# Swaps in an antibody Fv against a spider mite cystatin domain protein

The target was a cystatin domain-containing protein from Tetranychidae.

Target sequence: MPMLCGGWGQTKDADDLTHRIVAQVKPELERKLNREFEQLSAVSYKSQIVNGTNYLIKAKASDDEHVHIRVHLPIRSEEASLVNHKDKVPPSDELEVF

Starting Fv, numbered sequentially along each chain: VH: EVKLLESGGGLVKPGGSLKLSCTASGIILPNLSMSWVRQIPEKRLEWVASISKDGKTNYPDSVAGRFTISRDNVRNILYLQMSSLRSEDTALYYCARNRSLSYWGQGTLVTVSS VL: DIVMTQAAFSNPVTLGTSASISCRSTKSLRSSDGFNSLYWYLQKPGQSPQLLIYQLYGRGSGVPNRFSSSGSGTDFTLRISRVEAEDVGVYYCAQGLNGRVTFGGGTKLEIK

The two are predicted to dock like this:
Amino acid sequence: MPMLCGGWGQTKDADDLTHRIVAQVKPELERKLNREFEQLSAVSYKSQIVNGTNYLIKAKASDDEHVHIRVHLPIRSEEASLVNHKDKVPPSDELEVF
Amino acid sequence: EVKLLESGGGLVKPGGSLKLSCTASGIILPNLSMSWVRQIPEKRLEWVASISKDGKTNYPDSVAGRFTISRDNVRNILYLQMSSLRSEDTALYYCARNRSLSYWGQGTLVTVSS
Amino acid sequence: DIVMTQAAFSNPVTLGTSASISCRSTKSLRSSDGFNSLYWYLQKPGQSPQLLIYQLYGRGSGVPNRFSSSGSGTDFTLRISRVEAEDVGVYYCAQGLNGRVTFGGGTKLEIK
């Protein structure tokens, strides 16, 4: 059987780590969007093993709006960095790699 | 840069009323909540009112029925109407922006004394 | 309401060393949406409070990464690595669950 080469995993429900990541990157996301979020909470995510871990996180901003966030968590670091984002995403949209 | 400026504090007798104002400048944020927090000098902080983006208000039991928070979204001004004031309401009153209280003003002093 | 408890003083610290400030709540601060509704504020002498930490893990705007927060259940810790003279002040924890806010009594950080 071929070995998996660090592809993106299945979508999982948010956990304590993804809640932490969303809280960590929220200020940079707010600066990039010139916008403040009253709430931003992780809902689900995909991850990819690289040199560290990439996360693609679906985060709830309101009942009618999600934000999809791409972040990188380096090996042996507790500080994630924001790589890319999509705002104003309908809650029904599936989490897709970008 | 976000700036919050409180005004309207002063000396008032017990049982009296006072209306505080907070003006905001910088980033215009129509979908954020606002709060009032007070501090007795050299003592702890106490939250006293919040208004959500949708206009919902919330108060602790210590001021419920006596304080009313309101907002003029056109002028971007936050108000705190205080009535039936007591000596224990004497404090420095701050306004603060959003649920995390990310930005605080400098405060306006309210003194309730006979 | 949820009570937040802090010691009034931390041990005085030497510049460049680490400090820890504890905070306890009478109930879990985990919201129904799964985030932790714990906040830390610093009030420097003569100044208004400023946000340091939101939702247990996030740093406020302009807050350096030598400030971090951790905790579980009802026990929380603010950690300050490489303490600087500008870190002097009173540190407040707070909870914001269910649209209500309560603050701890504050912990004064002093430099030796």
């Amino acid at each position: 059987m071929p070995m998996l080469c660090g592809g993106w995993g299945q979508t999982k429900d948010a956990d304590d780590l993804t809640h932490r990541i969303v809280a960590q990157v929220k200020p940079e996301l707010e600066r990039k969007l010139n916008r403040e979020f009253e709430q931003l909470s992780a809902v689900s995510y995909k991850s990819q093993i690289v040199n560290g871990t990439n996360y693609l996180i679906k985060a709830k901003a309101s009942d009618d709006e999600h934000v999809h966030i791409r972040v990188h968590l380096p090996i042996r670091s507790e500080e994630a960095s924001l790589v890319n984002h999509k705002d104003k995403v309908p809650p029904s949209d599936e989490l897709e790699v970008f | 840069e976000v700036k919050l400026l409180e005004s309207g504090g002063g000396l008032v007798k017990p049982g009296g009323s006072l209306k505080l104002s907070c003006t905001a400048s910088g980033i215009i944020l129509p979908n954020l909540s606002m709060s009032w927090v007070r501090q007795i000098p050299e003592k702890r902080l106490e939250w006293v009112a919040s208004i959500s983006k949708d206009g919902k208000t919330n108060y602790p039991d210590s001021v419920a029925g006596r304080f009313t928070i309101s907002r003029d979204n056109v002028r971007n001004i936050l108000y705190l109407q205080m009535s039936s004031l007591r000596s224990e309401d004497t404090a420095l009153y701050y306004c603060a922006r959003n649920r995390s209280l990310s930005y605080w003003g400098q405060g306006t002093l309210v003194t309730v004394s006979s | 309401d949820i009570v937040m408890t802090q010691a009034a003083f931390s041990n005085p610290v030497t510049l460049g060393t680490s400090a820890s400030i504890s905070c306890r709540s009478t109930k879990s601060l985990r919201s129904s949406d799964g985030f932790n509704s714990l906040y830390w504020y610093l009030q420097k002498p003569g100044q208004s409070p400023q946000l340091l930490i939101y939702q247990l893990y996030g740093r406020g705007s302009g807050v350096p990464n030598r400030f971090s927060s951790s905790g579980s259940g009802t026990d929380f810790t603010l950690r300050i690595s490489r303490v600087e003279a500008e870190d002097v002040g009173v540190y407040y924890c707070a909870q914001g669950l269910n649209g209500r806010v309560t603050f701890g009594g504050g912990t004064k950080l002093e430099i030796k």

All structures and binding effects described here were predicted by computation, and none was measured.

## Light G58A

Light Gly58, in CDR-L2, grazed the target's helical Ala23 and Gln24. Swapping it for alanine sent computed binding sharply down. The candidate had no reliable pose, perhaps because even a methyl group crowded the helix.

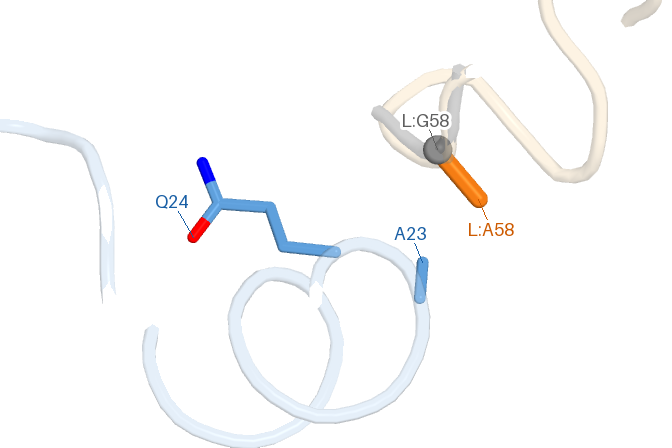
Light G58A laid onto the baseline pose near target Ala23 and Gln24, with the old side chain gray, the new one orange and target residues blue. Here and below, any dashes link polar atoms that lie close in one sampled model; the text goes by what most predictions agree on, which may be fewer bonds.

## Light D33G

Light Asp33, in CDR-L1, lay lightly against target His19, Gln39, Ser41 and Ala42. With glycine there, computed binding went down. No dependable pose emerged, and such faint contacts did not explain the loss, though glycine may have loosened the loop.

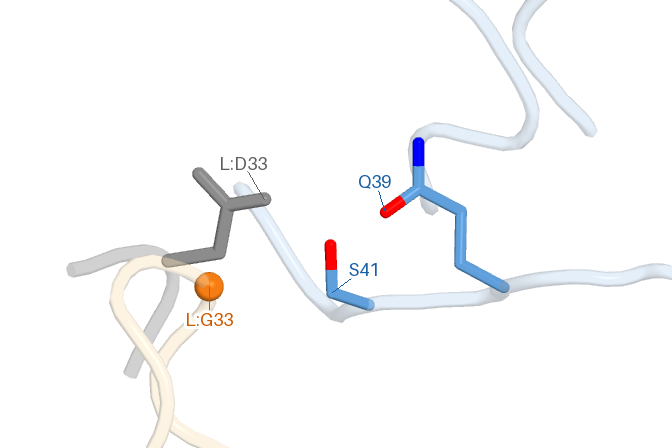
Light D33G with target Gln39 and Ser41.

## Light Y54Q

Light Tyr54, a framework residue, hydrogen-bonded to the backbone of target Ala23 and rested against Ala23, Lys26 and Pro27. Glutamine raised computed binding greatly, and this candidate became the baseline.

Gln54 hydrogen-bonded to target Lys26. Light Phe35 also gained contact with target Leu40, and light Tyr57 with Ala23. A slimmer, flexible amide probably suited the charged lysine and let neighboring residues settle closer.

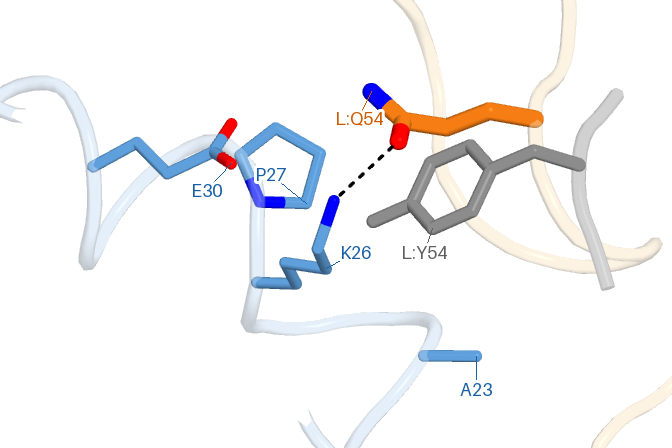
Light Y54Q with target Ala23, Lys26, Pro27 and Glu30.

## Light G58L

In the new baseline, light Gly58 skimmed target Ala23, Gln24 and Pro27. Computed binding fell steeply with leucine. The candidate could not be placed with confidence, as might be expected if a branched side chain had no room against the helix.

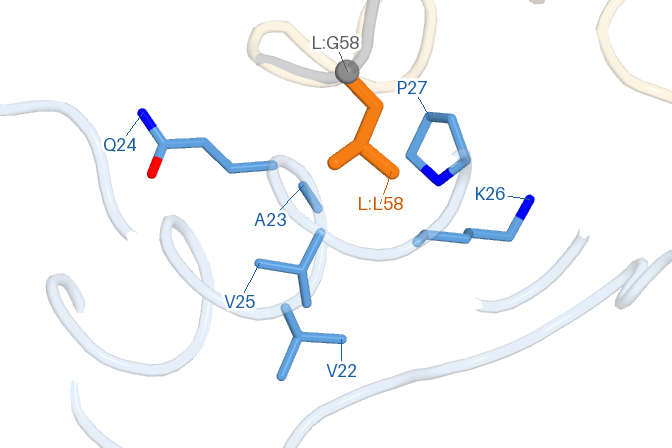
Light G58L laid onto the baseline pose, with target residues Val22 through Pro27.

## Light Y57L

Light Tyr57, in CDR-L2, lay against target Arg20, Ala23 and Gln24. The swap to leucine brought a large drop in computed binding. The pose became uncertain, suggesting that leucine could not replace the broad aromatic face on this helix.

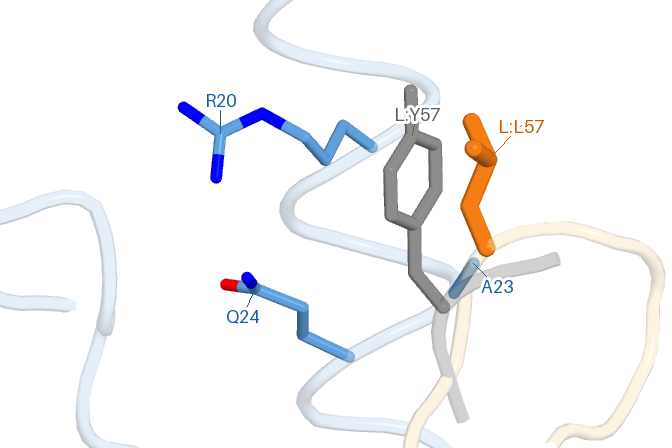
Light Y57L with target Arg20, Ala23 and Gln24.

## Light G34Q

Light Gly34, in CDR-L1, only brushed target His19. Glutamine left computed binding about level. It found no lasting partner, while light Phe35 traded target Leu40 for His19, apparently an even exchange. The baseline kept glycine.

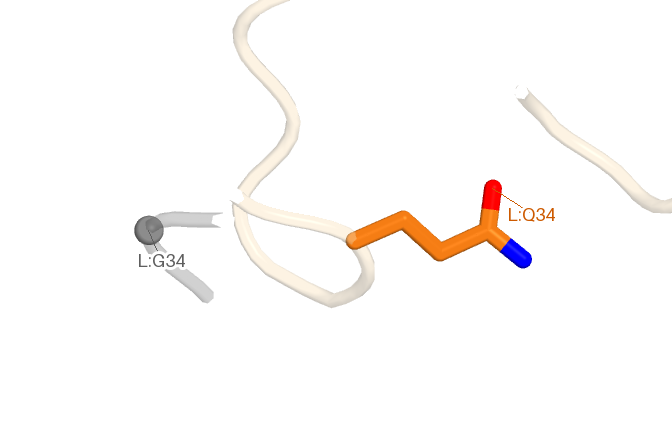
Light G34Q, with the old binder laid onto the new pose and no target residue near enough to draw.

## Heavy L32F

Heavy Leu32, in CDR-H1, leaned on target loop residues Glu36 and Glu38. Computed binding went up with phenylalanine, and the swap was carried forward.

Phe32 touched Glu36 but not Glu38. Heavy Asn98 now met Glu36 too, light Asp33 formed a salt bridge with target Lys60, and light Gln54 hydrogen-bonded to target Glu30. Light Phe35 lost target Leu40. With changes on both chains, the larger ring may have helped by reseating the whole Fv.

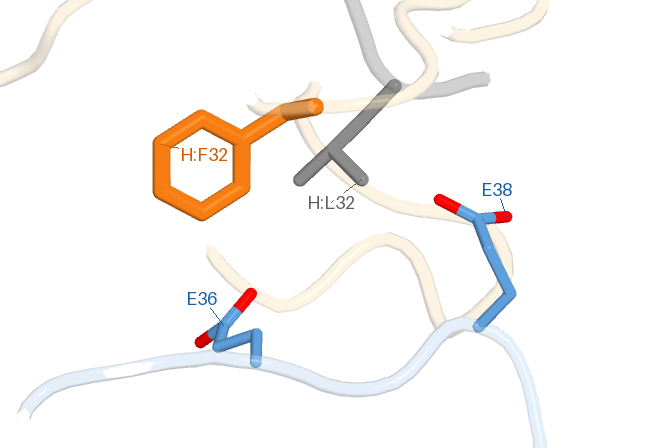
Heavy L32F with target Glu36 and Glu38.

## Light S61R

Light Ser61, in CDR-L2, had no persistent contact with the target. Arginine made no real difference to computed binding. It found no partner either, so the position probably lay outside the working interface, and serine stayed.

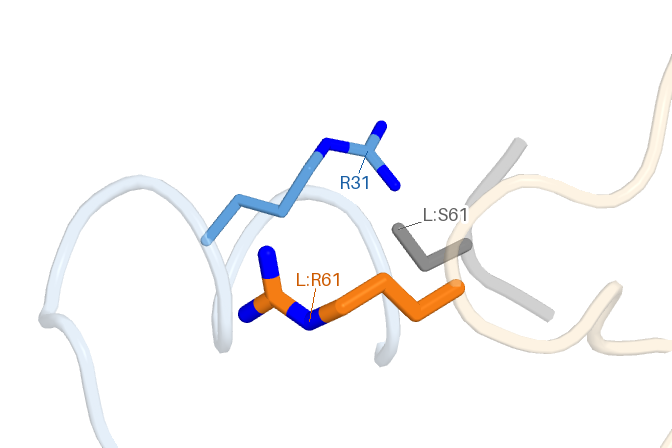
Light S61R with target Arg31.

## Light R59S

Light Arg59, in CDR-L2, formed a salt bridge with target loop residue Glu79. When serine replaced it, computed binding went far down. Ser59 merely grazed target Pro27, and light Gln54 lost its hydrogen bond to target Glu30. Arginine's reach and positive charge probably anchored this edge of the interface.

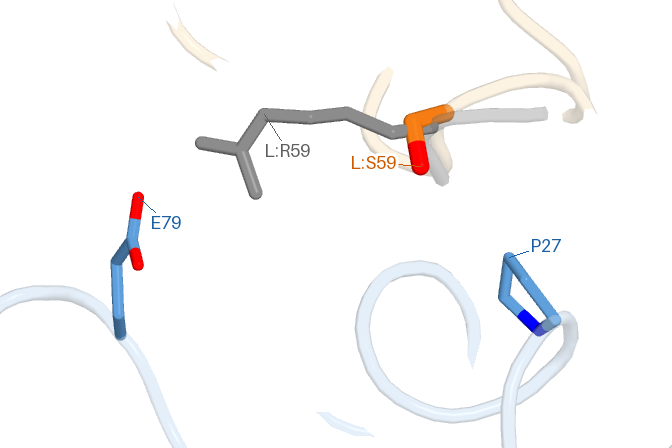
Light R59S with target Pro27 and Glu79.

## Light G58Y

Light Gly58 still sat just against target Ala23, Gln24 and Pro27. Tyrosine cut computed binding severely. No trustworthy pose remained, most likely because the ring needed space occupied by the helix.

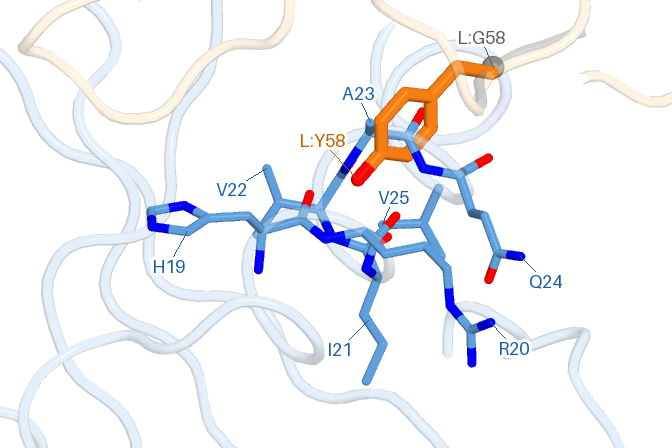
Light G58Y laid onto the baseline pose, with target residues His19 through Val25.

## Light G58D

This candidate put aspartate at light Gly58, beside target Ala23, Gln24 and Pro27. Computed binding dropped a long way, again without a credible pose. Small, greasy, aromatic and acidic side chains had all fared alike, pointing to a lack of space or a backbone shape that required glycine.

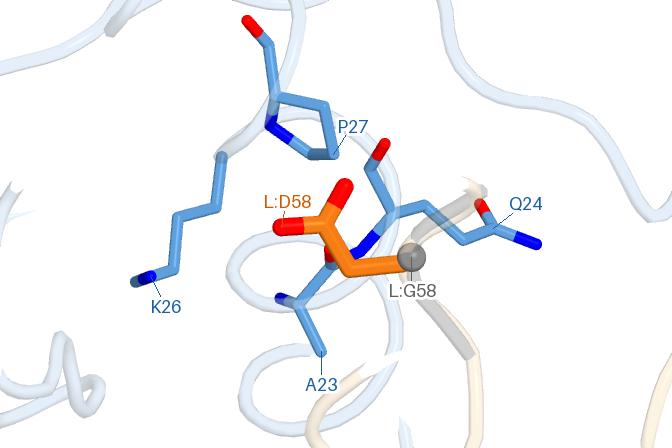
Light G58D laid onto the baseline pose, with target Ala23, Gln24, Lys26 and Pro27.

## Light F35Y

Light Phe35, in CDR-L1, rested on target Gln39 and the strand residue Ser41. Computed binding held roughly steady with tyrosine. Tyr35 kept those contacts and added a hydrogen bond to Gln39, which may only have replaced one with water. The baseline was unchanged.

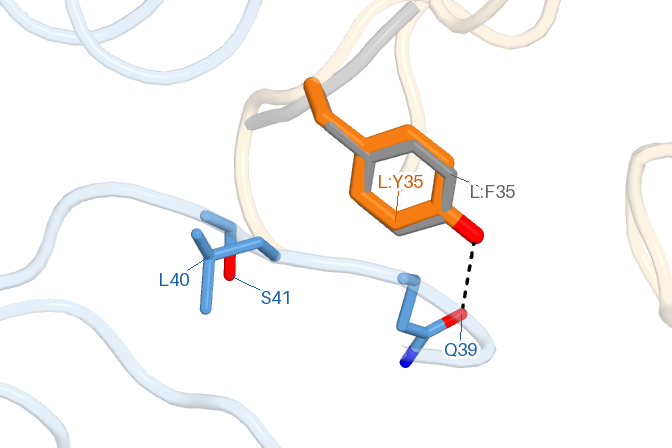
Light F35Y with target Gln39, Leu40 and Ser41.

## Heavy S33G

Heavy Ser33, in CDR-H1, hydrogen-bonded to target Glu38. The swap to glycine left computed binding essentially where it was. Gly33 made no regular contact, so the serine's bond seemed to contribute little in this baseline. The swap was not adopted.

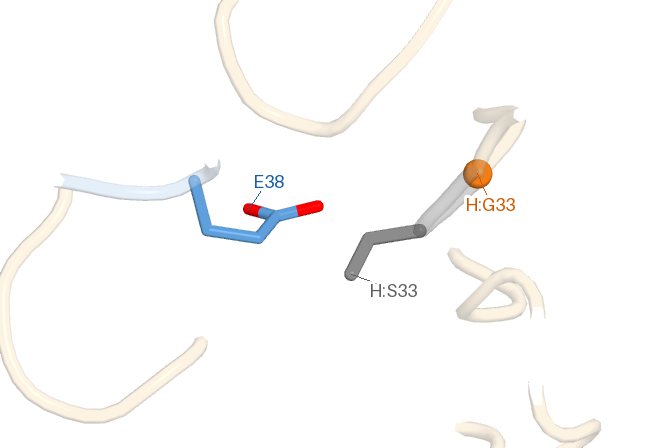
Heavy S33G with target Glu38.

## Light Y57L with heavy Phe32 present

Leucine was tried again at light Tyr57, which now covered target Arg20 and Ala23. Computed binding went down, though less steeply than before.

Leu57 touched target Arg20, Ala23 and Gln24, while heavy Lys53 gained contact with target Glu38 and heavy Arg99 lost it. Reaching the same helix was apparently not enough. A flat ring can lie along an arginine and interact with its charge in a way leucine cannot.

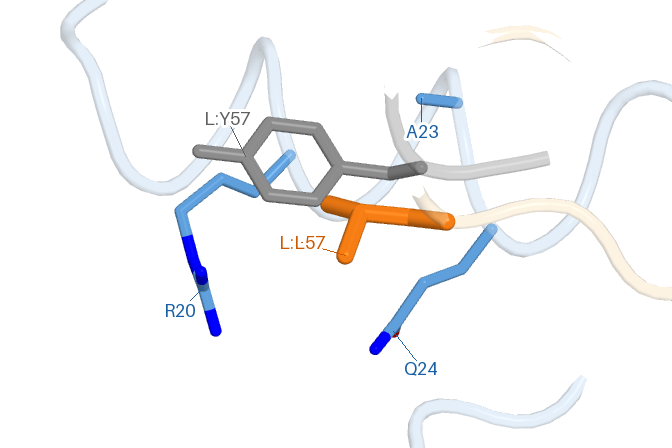
Light Y57L with target Arg20, Ala23 and Gln24.

## Light F35T

Here threonine replaced light Phe35, whose ring lay on target Gln39 and Ser41. Computed binding rose, making this candidate the baseline.

Thr35 kept only the Ser41 contact. Light Asp33 moved against Ser41 and lost its salt bridge to target Lys60, and light Gln55 lost a hydrogen bond to the backbone of target Leu40. Heavy Ser33 gained backbone and side-chain hydrogen bonds to target Glu36. Since tyrosine had made no difference, the smaller size probably mattered more than the hydroxyl, perhaps letting the heavy chain engage the acidic loop better.

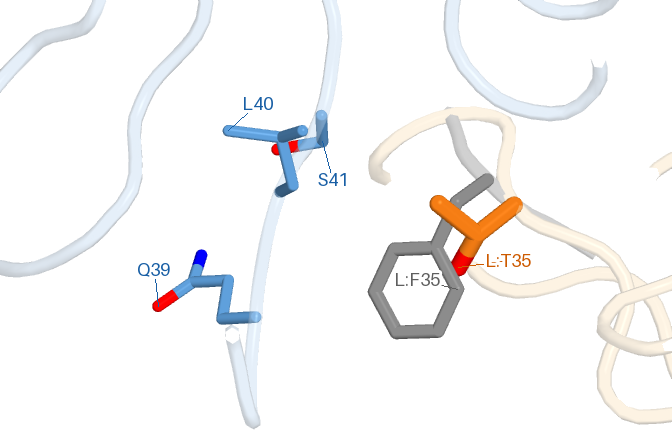
Light F35T with target Gln39, Leu40 and Ser41.

## Light G58A with the accumulated swaps

Alanine was retried at light Gly58, still in slight contact with target Ala23, Gln24 and Pro27. Once more computed binding plunged. No pose could be trusted, so the swaps elsewhere had apparently not eased the need for glycine.

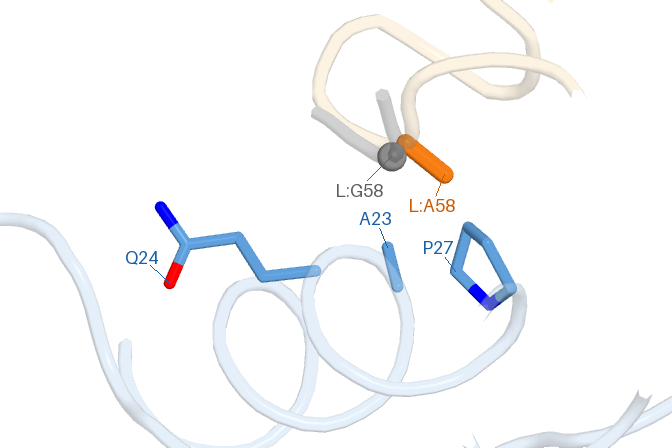
Light G58A with target Ala23, Gln24 and Pro27.

## Heavy N98H

Heavy Asn98, in CDR-H3, sat against target Glu36. Histidine lowered computed binding. His98 had no stable target contact, and hydrogen bonds to Glu36 from heavy Ser33 and the heavy Arg99 backbone disappeared. The bulkier ring probably disturbed the arrangement holding that glutamate.

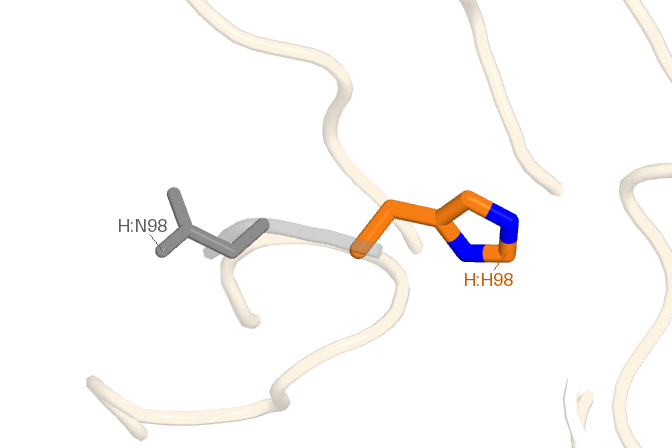
Heavy N98H, with the old binder laid onto the new pose and no target residue near enough to draw.

## The final design

The best design carried light Y54Q, heavy L32F and light F35T. Its computed binding was far above that of the starting Fv, and its interface was predicted with confidence.

Final Fv: VH: EVKLLESGGGLVKPGGSLKLSCTASGIILPNFSMSWVRQIPEKRLEWVASISKDGKTNYPDSVAGRFTISRDNVRNILYLQMSSLRSEDTALYYCARNRSLSYWGQGTLVTVSS VL: DIVMTQAAFSNPVTLGTSASISCRSTKSLRSSDGTNSLYWYLQKPGQSPQLLIQQLYGRGSGVPNRFSSSGSGTDFTLRISRVEAEDVGVYYCAQGLNGRVTFGGGTKLEIK

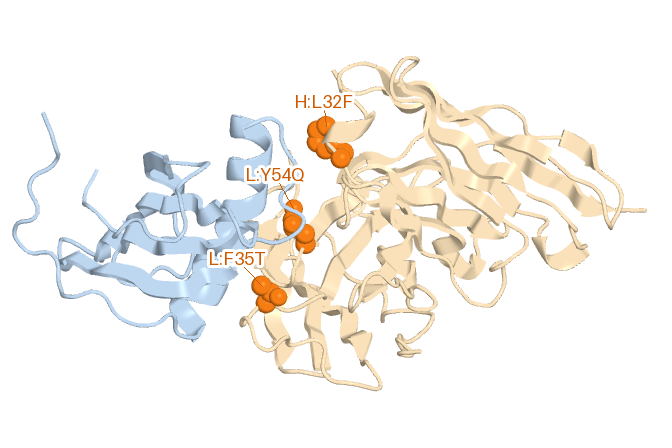
The final complex, with the target pale blue, the binder pale orange and side chains that differ from the start as orange spheres.

## What the predictions favored against this target

Along the target's helix, the predictions favored a slim polar glutamine at light 54, bonding to Lys26 and Glu30, and an aromatic tyrosine at light 57, lying over Arg20 and Ala23. They favored glycine at light 58 over every replacement tried, and a long, positive arginine at light 59 to reach target Glu79. Light Arg30 paired with target Asp16 but was never varied.

Near target Ser41, they preferred a small threonine to a ring at light 35, and aspartate to glycine at light 33.

At the target's acidic loop, they favored phenylalanine at heavy 32 and compact asparagine at heavy 98, both against Glu36. Heavy Ser33, Lys53 and Arg99 supplied hydrogen bonds to this loop, although the serine was only tested before it bonded to Glu36.

The swaps to avoid, by these predictions, were those adding a side chain at light 58, removing the ring at light 57 or the arginine at light 59, or putting histidine at heavy 98. Longer side chains at light 34 and 61 brought no computed gain.